# Substitutions in a minibinder against a HicB family antitoxin

The target is a type II toxin-antitoxin system HicB family antitoxin from an unclassified Boseongicola.

Target sequence: MPDSFGYPAEITLDEDGRHVVTIPDFGWGATDGATLAEALAEARDLLRELIAGAMREARSLPDPSAPSGQQVLVVPPVQIALKAAFYEAFAGQACRGAASLASSASLRAKCGPC

Starting binder: MSKKDAKRLKKILDLHGEIGGSRKKYIKFLREMRNFLFEVKRKYGVSLKEFIKFMRDVLDTEDIAPSTRRFFKKFLKEME

The two are predicted to dock like this:
Amino acid sequence: MPDSFGYPAEITLDEDGRHVVTIPDFGWGATDGATLAEALAEARDLLRELIAGAMREARSLPDPSAPSGQQVLVVPPVQIALKAAFYEAFAGQACRGAASLASSASLRAKCGPC
Amino acid sequence: MSKKDAKRLKKILDLHGEIGGSRKKYIKFLREMRNFLFEVKRKYGVSLKEFIKFMRDVLDTEDIAPSTRRFFKKFLKEME
Repeated sequence: MPDSFGYPAEITLDEDGRHVVTIPDFGWGATDGATLAEALAEARDLLRELIAGAMREARSLPDPSAPSGQQVLVVPPVQIALKAAFYEAFAGQACRGAASLASSASLRAKCGPC
Repeated sequence: MSKKDAKRLKKILDLHGEIGGSRKKYIKFLREMRNFLFEVKRKYGVSLKEFIKFMRDVLDTEDIAPSTRRFFKKFLKEME
């Protein structure tokens, strides 16, 4: 389990001049922005979505890597980070907390064998 | 949970109020909160419901920045 929720993001220019963002530790997901500033904002939102998705599927978050090269450390919005921290600490009860994160949308495991 | 635990949580809530736009303070706040949650869960075996009650008591009795109190009152309601 990570001791923080900051993850390195890879930001690269594509052939169309867009700033494409991935977060390698999750192994999935991409976003982009027309400017570097927009791409960084999209990186935060992408990370929020990846964390929310992991909690919905009752999956552990990957351990964060240290930023290397030109990678930029991205931290999620504080609200989702706190929900993730509570989820990790209270795993047997995280189903109820994660439902709050999903705007009361049902979780994968409706507090079954979580 | 002891009076010492309440004072530690107050210190962590003070960190929340001091974040501003600082990435370093944001990361420190999250690390301290996560460590506190794991420590009290390990030491006392408290449930989420019991922890929420404890945290509400701290928010009501300790000198907490109004914006932090407001944020966490809402956050805890969403966690119920």

Every structure and effect described here comes from computational prediction rather than measurement.

## 1. Phe75Tyr

Phe75Tyr in the binder's fourth helix lowers predicted affinity. Either ring lies against target Leu82, Lys83 and Phe86, and tyrosine adds hydrogen bonds to the backbone there. However, binder Glu78 loses its links to target Gln79 and Lys83, and the hydroxyl may not repay the cost of shedding water. The starting design remains the template for further substitutions.

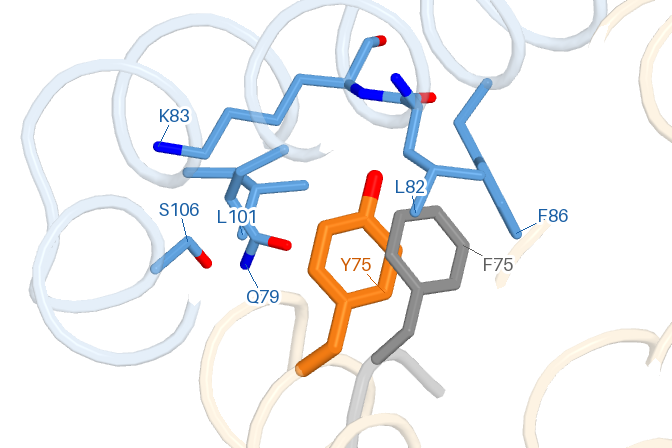
Phe75Tyr near target Leu82, Lys83 and Phe86, with the old side chain gray, the new one orange and target residues blue. Each close-up shows one of several predicted models, with close polar atoms joined by dashes; a bond that most other predictions lack is treated as absent in the text.

## 2. Arg34Val

Predicted binding is weaker with Arg34Val, in helix 2. The arginine touches target Asp3 and forms a salt bridge with Glu88, whereas the short, uncharged valine only grazes target Ala85. Losing that reach and charge is the likely cost.

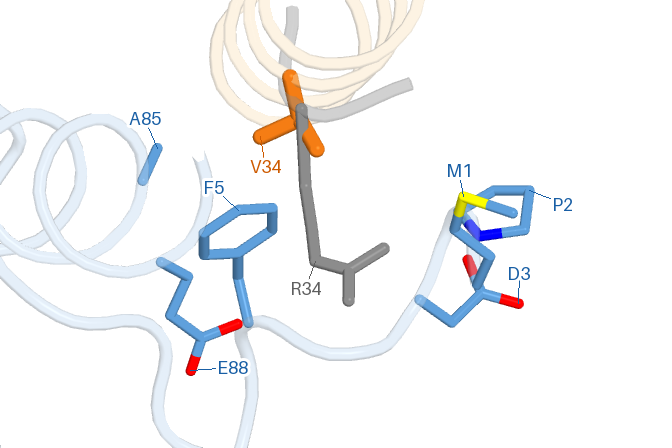
Arg34Val with target Asp3, Ala85 and Glu88.

## 3. Arg34Lys

Arg34Lys leaves predicted affinity about level. Lysine preserves the bridge to target Glu88 and leans on Phe5 instead of Asp3, suggesting that either long, positive side chain will serve. The template keeps arginine.

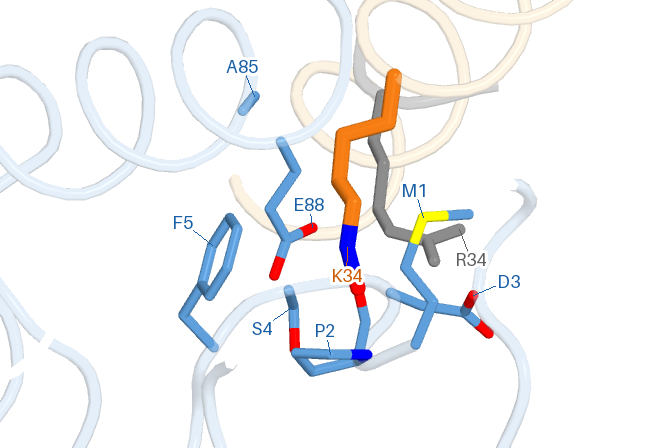
Arg34Lys with target Asp3, Phe5 and Glu88.

## 4. Leu48Ala

Leu48Ala, in helix 3, makes little predicted difference. Leucine meets target Phe86 and Phe90, while alanine reaches only Phe90. Binder Phe51 also covers both rings in the template, which may make the leucine's bulk dispensable. The substitution is not kept.

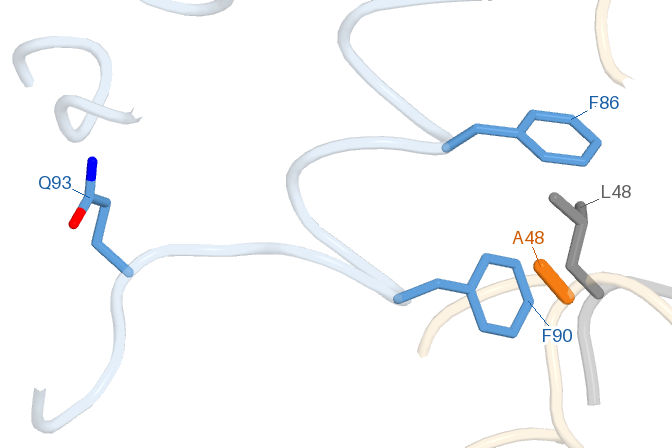
Leu48Ala beside target Phe86 and Phe90.

## 5. Arg23Gln and Leu37Asp

Together, Arg23Gln and Leu37Asp in helix 2 hardly alter predicted binding. Position 23 trades a hydrogen bond to the backbone of target Leu73 for contact with Val75. Asp37 loses target Ala85 but stays against Phe86 and Phe90, an unlikely home for a carboxylate. Binder Met33 and Met55 now reach target Phe86 and may compensate. Neither substitution is carried forward.

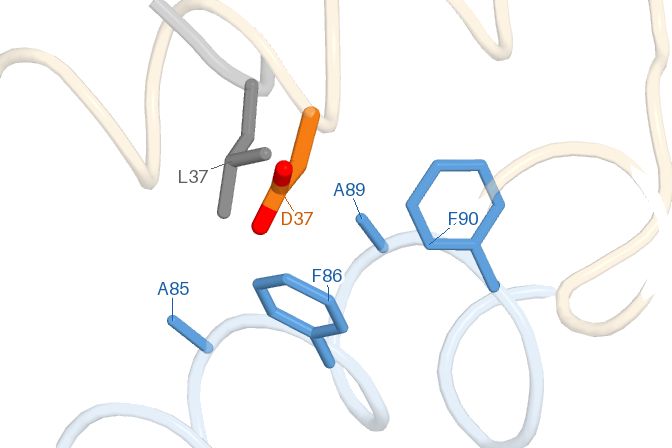
Leu37Asp with target Ala85, Phe86 and Phe90.

## 6. Ile27Leu and Glu78Leu

Predicted affinity rises with Ile27Leu and Glu78Leu. In helix 2, Ile27 contacts only target Val75, while leucine also reaches Asp3 and Phe5. In helix 4, Leu78 merely brushes target Gln79, giving up the glutamate's hydrogen bond to it and the salt bridge with Lys83. Binder Arg34 and Leu76 also pick up target Phe5 and Phe86, respectively. This variant alone cannot apportion the credit, and the pair enters the template.

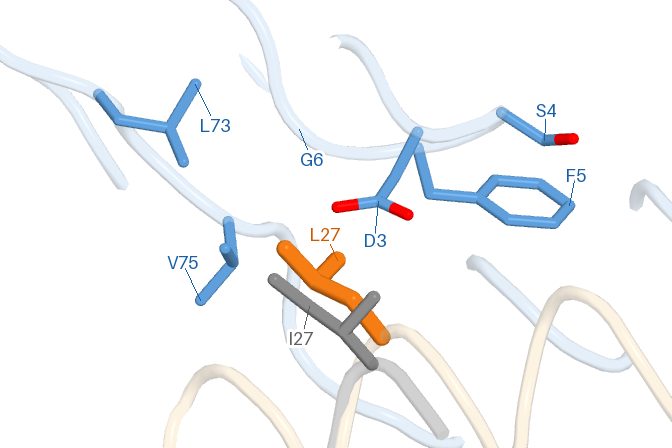
Ile27Leu with target Asp3, Phe5 and Val75.

## 7. Phe72Arg

Phe72Arg, in helix 4, is expected to hurt badly. The phenylalanine rests against target Leu82, but arginine finds no lasting partner. Farther away, binder Arg23 loses its packing with target Leu73 and Val75. A charge in this hydrophobic spot probably disturbs how the helices sit, so Phe72 stays.

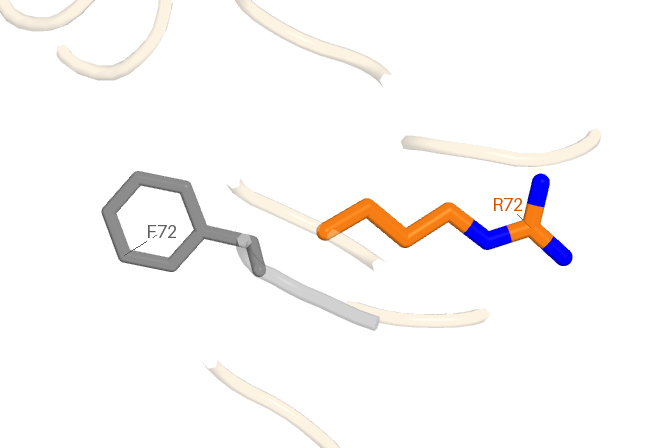
Phe72Arg, with the old binder superimposed on the new pose and no target residue near enough to draw.

## 8. Leu27Ile

Reverting with Leu27Ile weakens predicted binding. Isoleucine retains target Val75 but loses Asp3 and Phe5. Since binder Leu78 is still present, this isolates a benefit from Leu27, perhaps because leucine branches farther from the backbone and fits the site better. The template retains it.

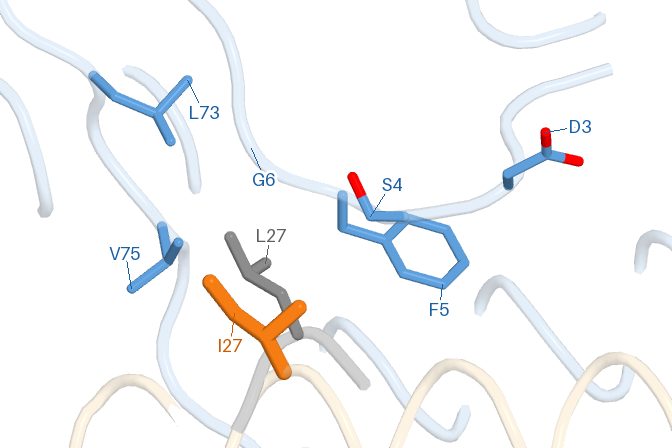
Leu27Ile with target Asp3, Phe5 and Val75.

## 9. Leu30Arg and Lys41Arg

With Leu30Arg and Lys41Arg, both in helix 2, predicted affinity falls steeply. The variant cannot be placed reliably on the target, so its contacts are unknown. In the template, Leu30 nestles among target Phe5, Ala81 and Leu82, and Lys41 lies against Phe90. Putting a charge into the nonpolar site at 30 is the more suspect change, though the pair cannot prove it. Both are dropped.

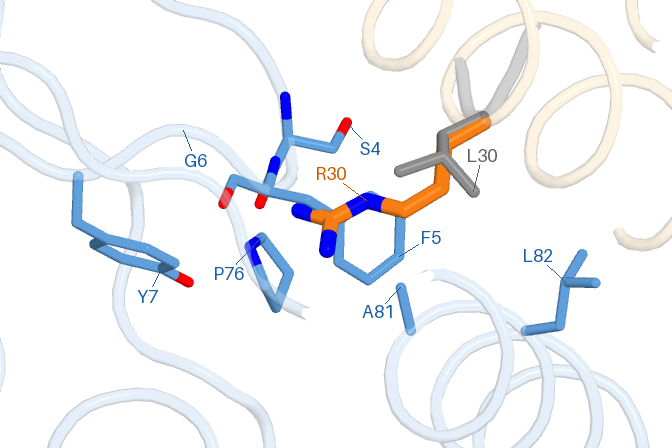
Leu30Arg, with the variant superimposed on the earlier design's pose, near target Phe5, Ala81 and Leu82.

## 10. Met79Glu

Met79Glu, in helix 4, is expected to help. Methionine lies along target Lys83, Phe86 and Tyr87, and glutamate exchanges that packing for a salt bridge with Lys83. That lysine lost its acidic partner when binder Glu78 became leucine, so supplying another plausibly explains the gain. This variant becomes the template.

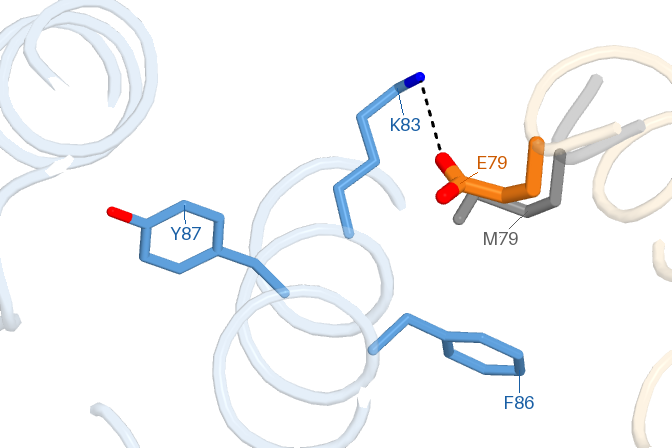
Met79Glu with target Lys83, Phe86 and Tyr87.

## 11. Ser67Lys

Ser67Lys has no appreciable effect on predicted affinity. Neither side chain at this helix 4 position engages the target consistently, and the serine stays.

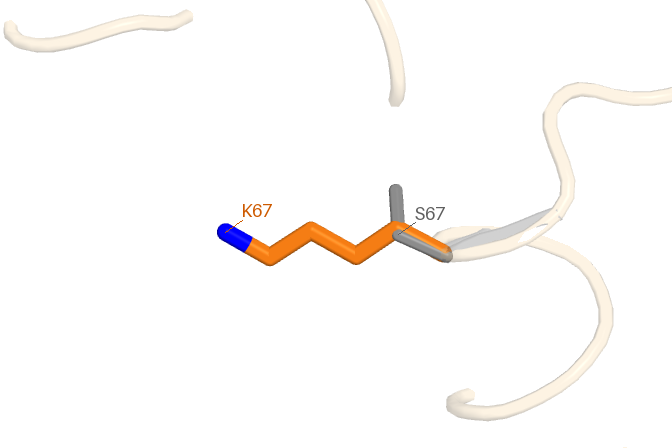
Ser67Lys, with the old binder overlaid on the new pose and no target residue within drawing range.

## 12. Tyr26Ala

Predicted binding is about the same after Tyr26Ala, in helix 2. Tyrosine covers target Val75 and Val78 and hydrogen-bonds to the backbone from Pro76 to Val78, whereas alanine scarcely reaches Val78. Binder Met33 and Arg34 gain contacts, but others are lost, and the contacts do not explain this tolerance. The template is unchanged.

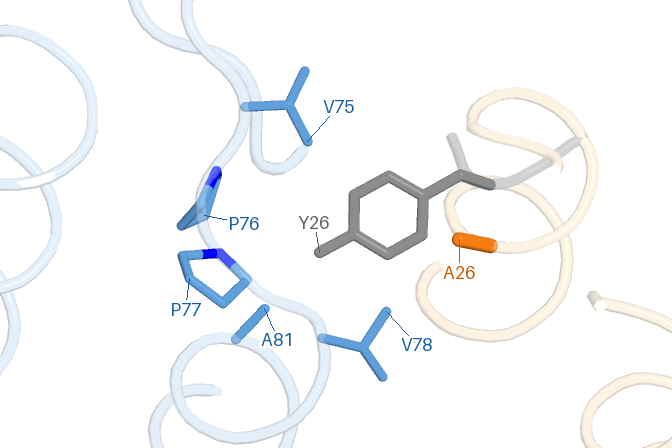
Tyr26Ala beside target Val75, Pro76, Pro77 and Val78.

## 13. Lys41Arg

On its own, Lys41Arg is expected neither to help nor to hurt. Arginine keeps the contact with target Phe90 and adds packing and a backbone hydrogen bond at Ala89, to no evident advantage. Although the template has since changed at 79, this points to Leu30Arg as the source of the drop in variant 9. Lys41 is retained.

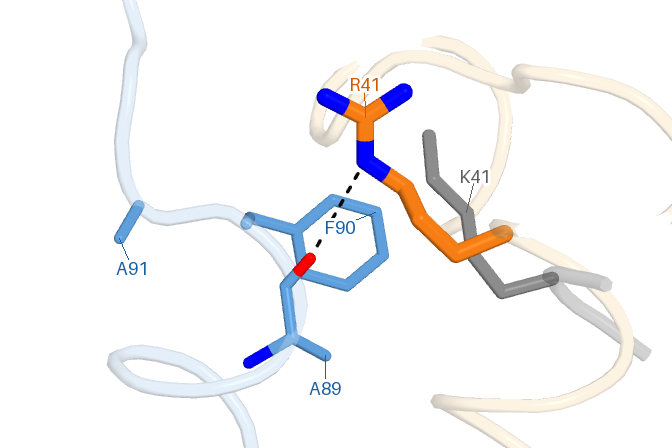
Lys41Arg with target Ala89 and Phe90.

## 14. Leu27Ile

Repeated on the Glu79 template, Leu27Ile lowers predicted affinity. Here leucine contacts target Val75, while isoleucine meets Ser4 instead. The details differ from variant 8, but both suggest that isoleucine's shape fits less well, and leucine stays.

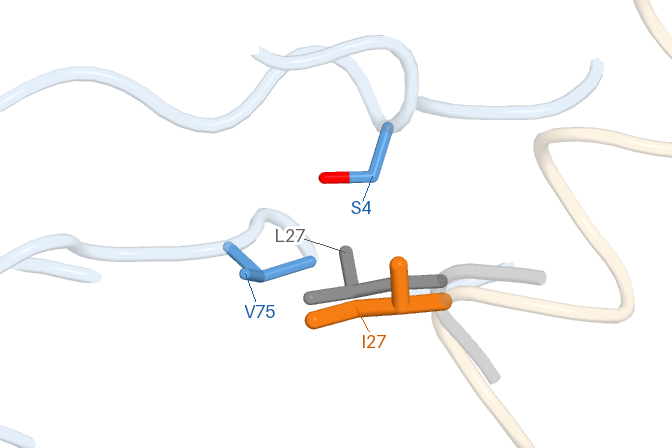
Leu27Ile with target Ser4 and Val75.

## 15. Phe38Lys

Phe38Lys, in helix 2, leaves predicted binding essentially unchanged. The ring lies over target Glu88 and Ala89, while lysine only skims them and makes no salt bridge with the glutamate. The aromatic ring seems unnecessary, but the substitution is not adopted.

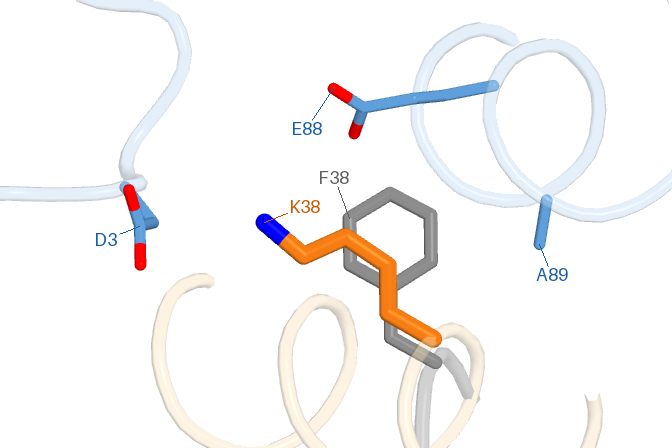
Phe38Lys near target Asp3, Glu88 and Ala89.

## 16. Phe38Leu

Predicted binding is stronger with Phe38Leu. Leucine sits against the same target residues as phenylalanine, Glu88 and Ala89, so the contacts alone do not explain the gain. A smaller hydrophobic side chain may settle more comfortably here while keeping the packing that lysine largely gives up. The substitution is kept.

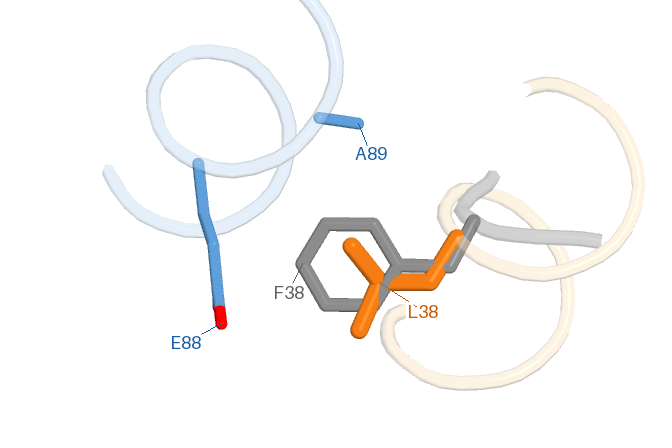
Phe38Leu with target Glu88 and Ala89.

## The final design and what the target wants

Variant 16 is the best overall, carrying Ile27Leu, Phe38Leu, Glu78Leu and Met79Glu. Its interface is modelled confidently, and its predicted affinity is far above that of the starting design.

Final binder: MSKKDAKRLKKILDLHGEIGGSRKKYLKFLREMRNFLLEVKRKYGVSLKEFIKFMRDVLDTEDIAPSTRRFFKKFLKLEE

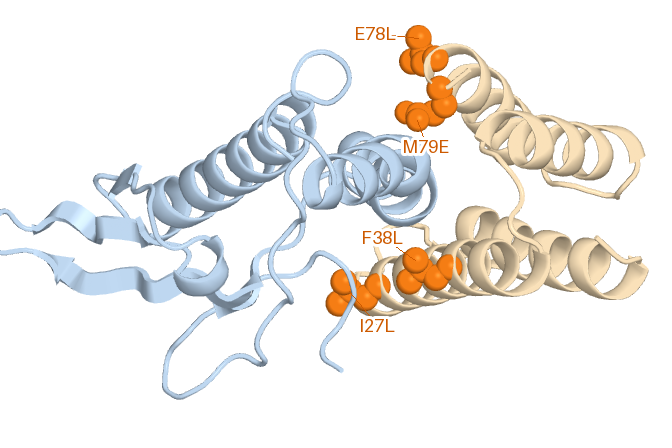
The final complex, with the target pale blue, the binder pale orange and side chains that differ from the start as orange spheres.

The predictions favor hydrophobic cover along the target helix bearing Leu82, Phe86 and Phe90. Binder Phe72 and Phe75 provide it, as apparently does Leu30 beside target Ala81. Phe29, Phe51, Phe71 and Leu76 complete the binder's surface, though none was varied. Shape matters at the edges, where leucine is preferred to isoleucine at binder position 27, near target Val75, and to phenylalanine or lysine at 38, over target Glu88 and Ala89.

The favored charges have specific partners: arginine or lysine at binder position 34 for target Glu88, and glutamate at 79 for target Lys83. Binder positions 26, 41, 48 and 67 tolerate the substitutions tried, as do 23 and 37 when changed together. The predictions argue against arginine at 72 and probably at 30, tyrosine at 75, and a short, uncharged side chain such as valine at 34.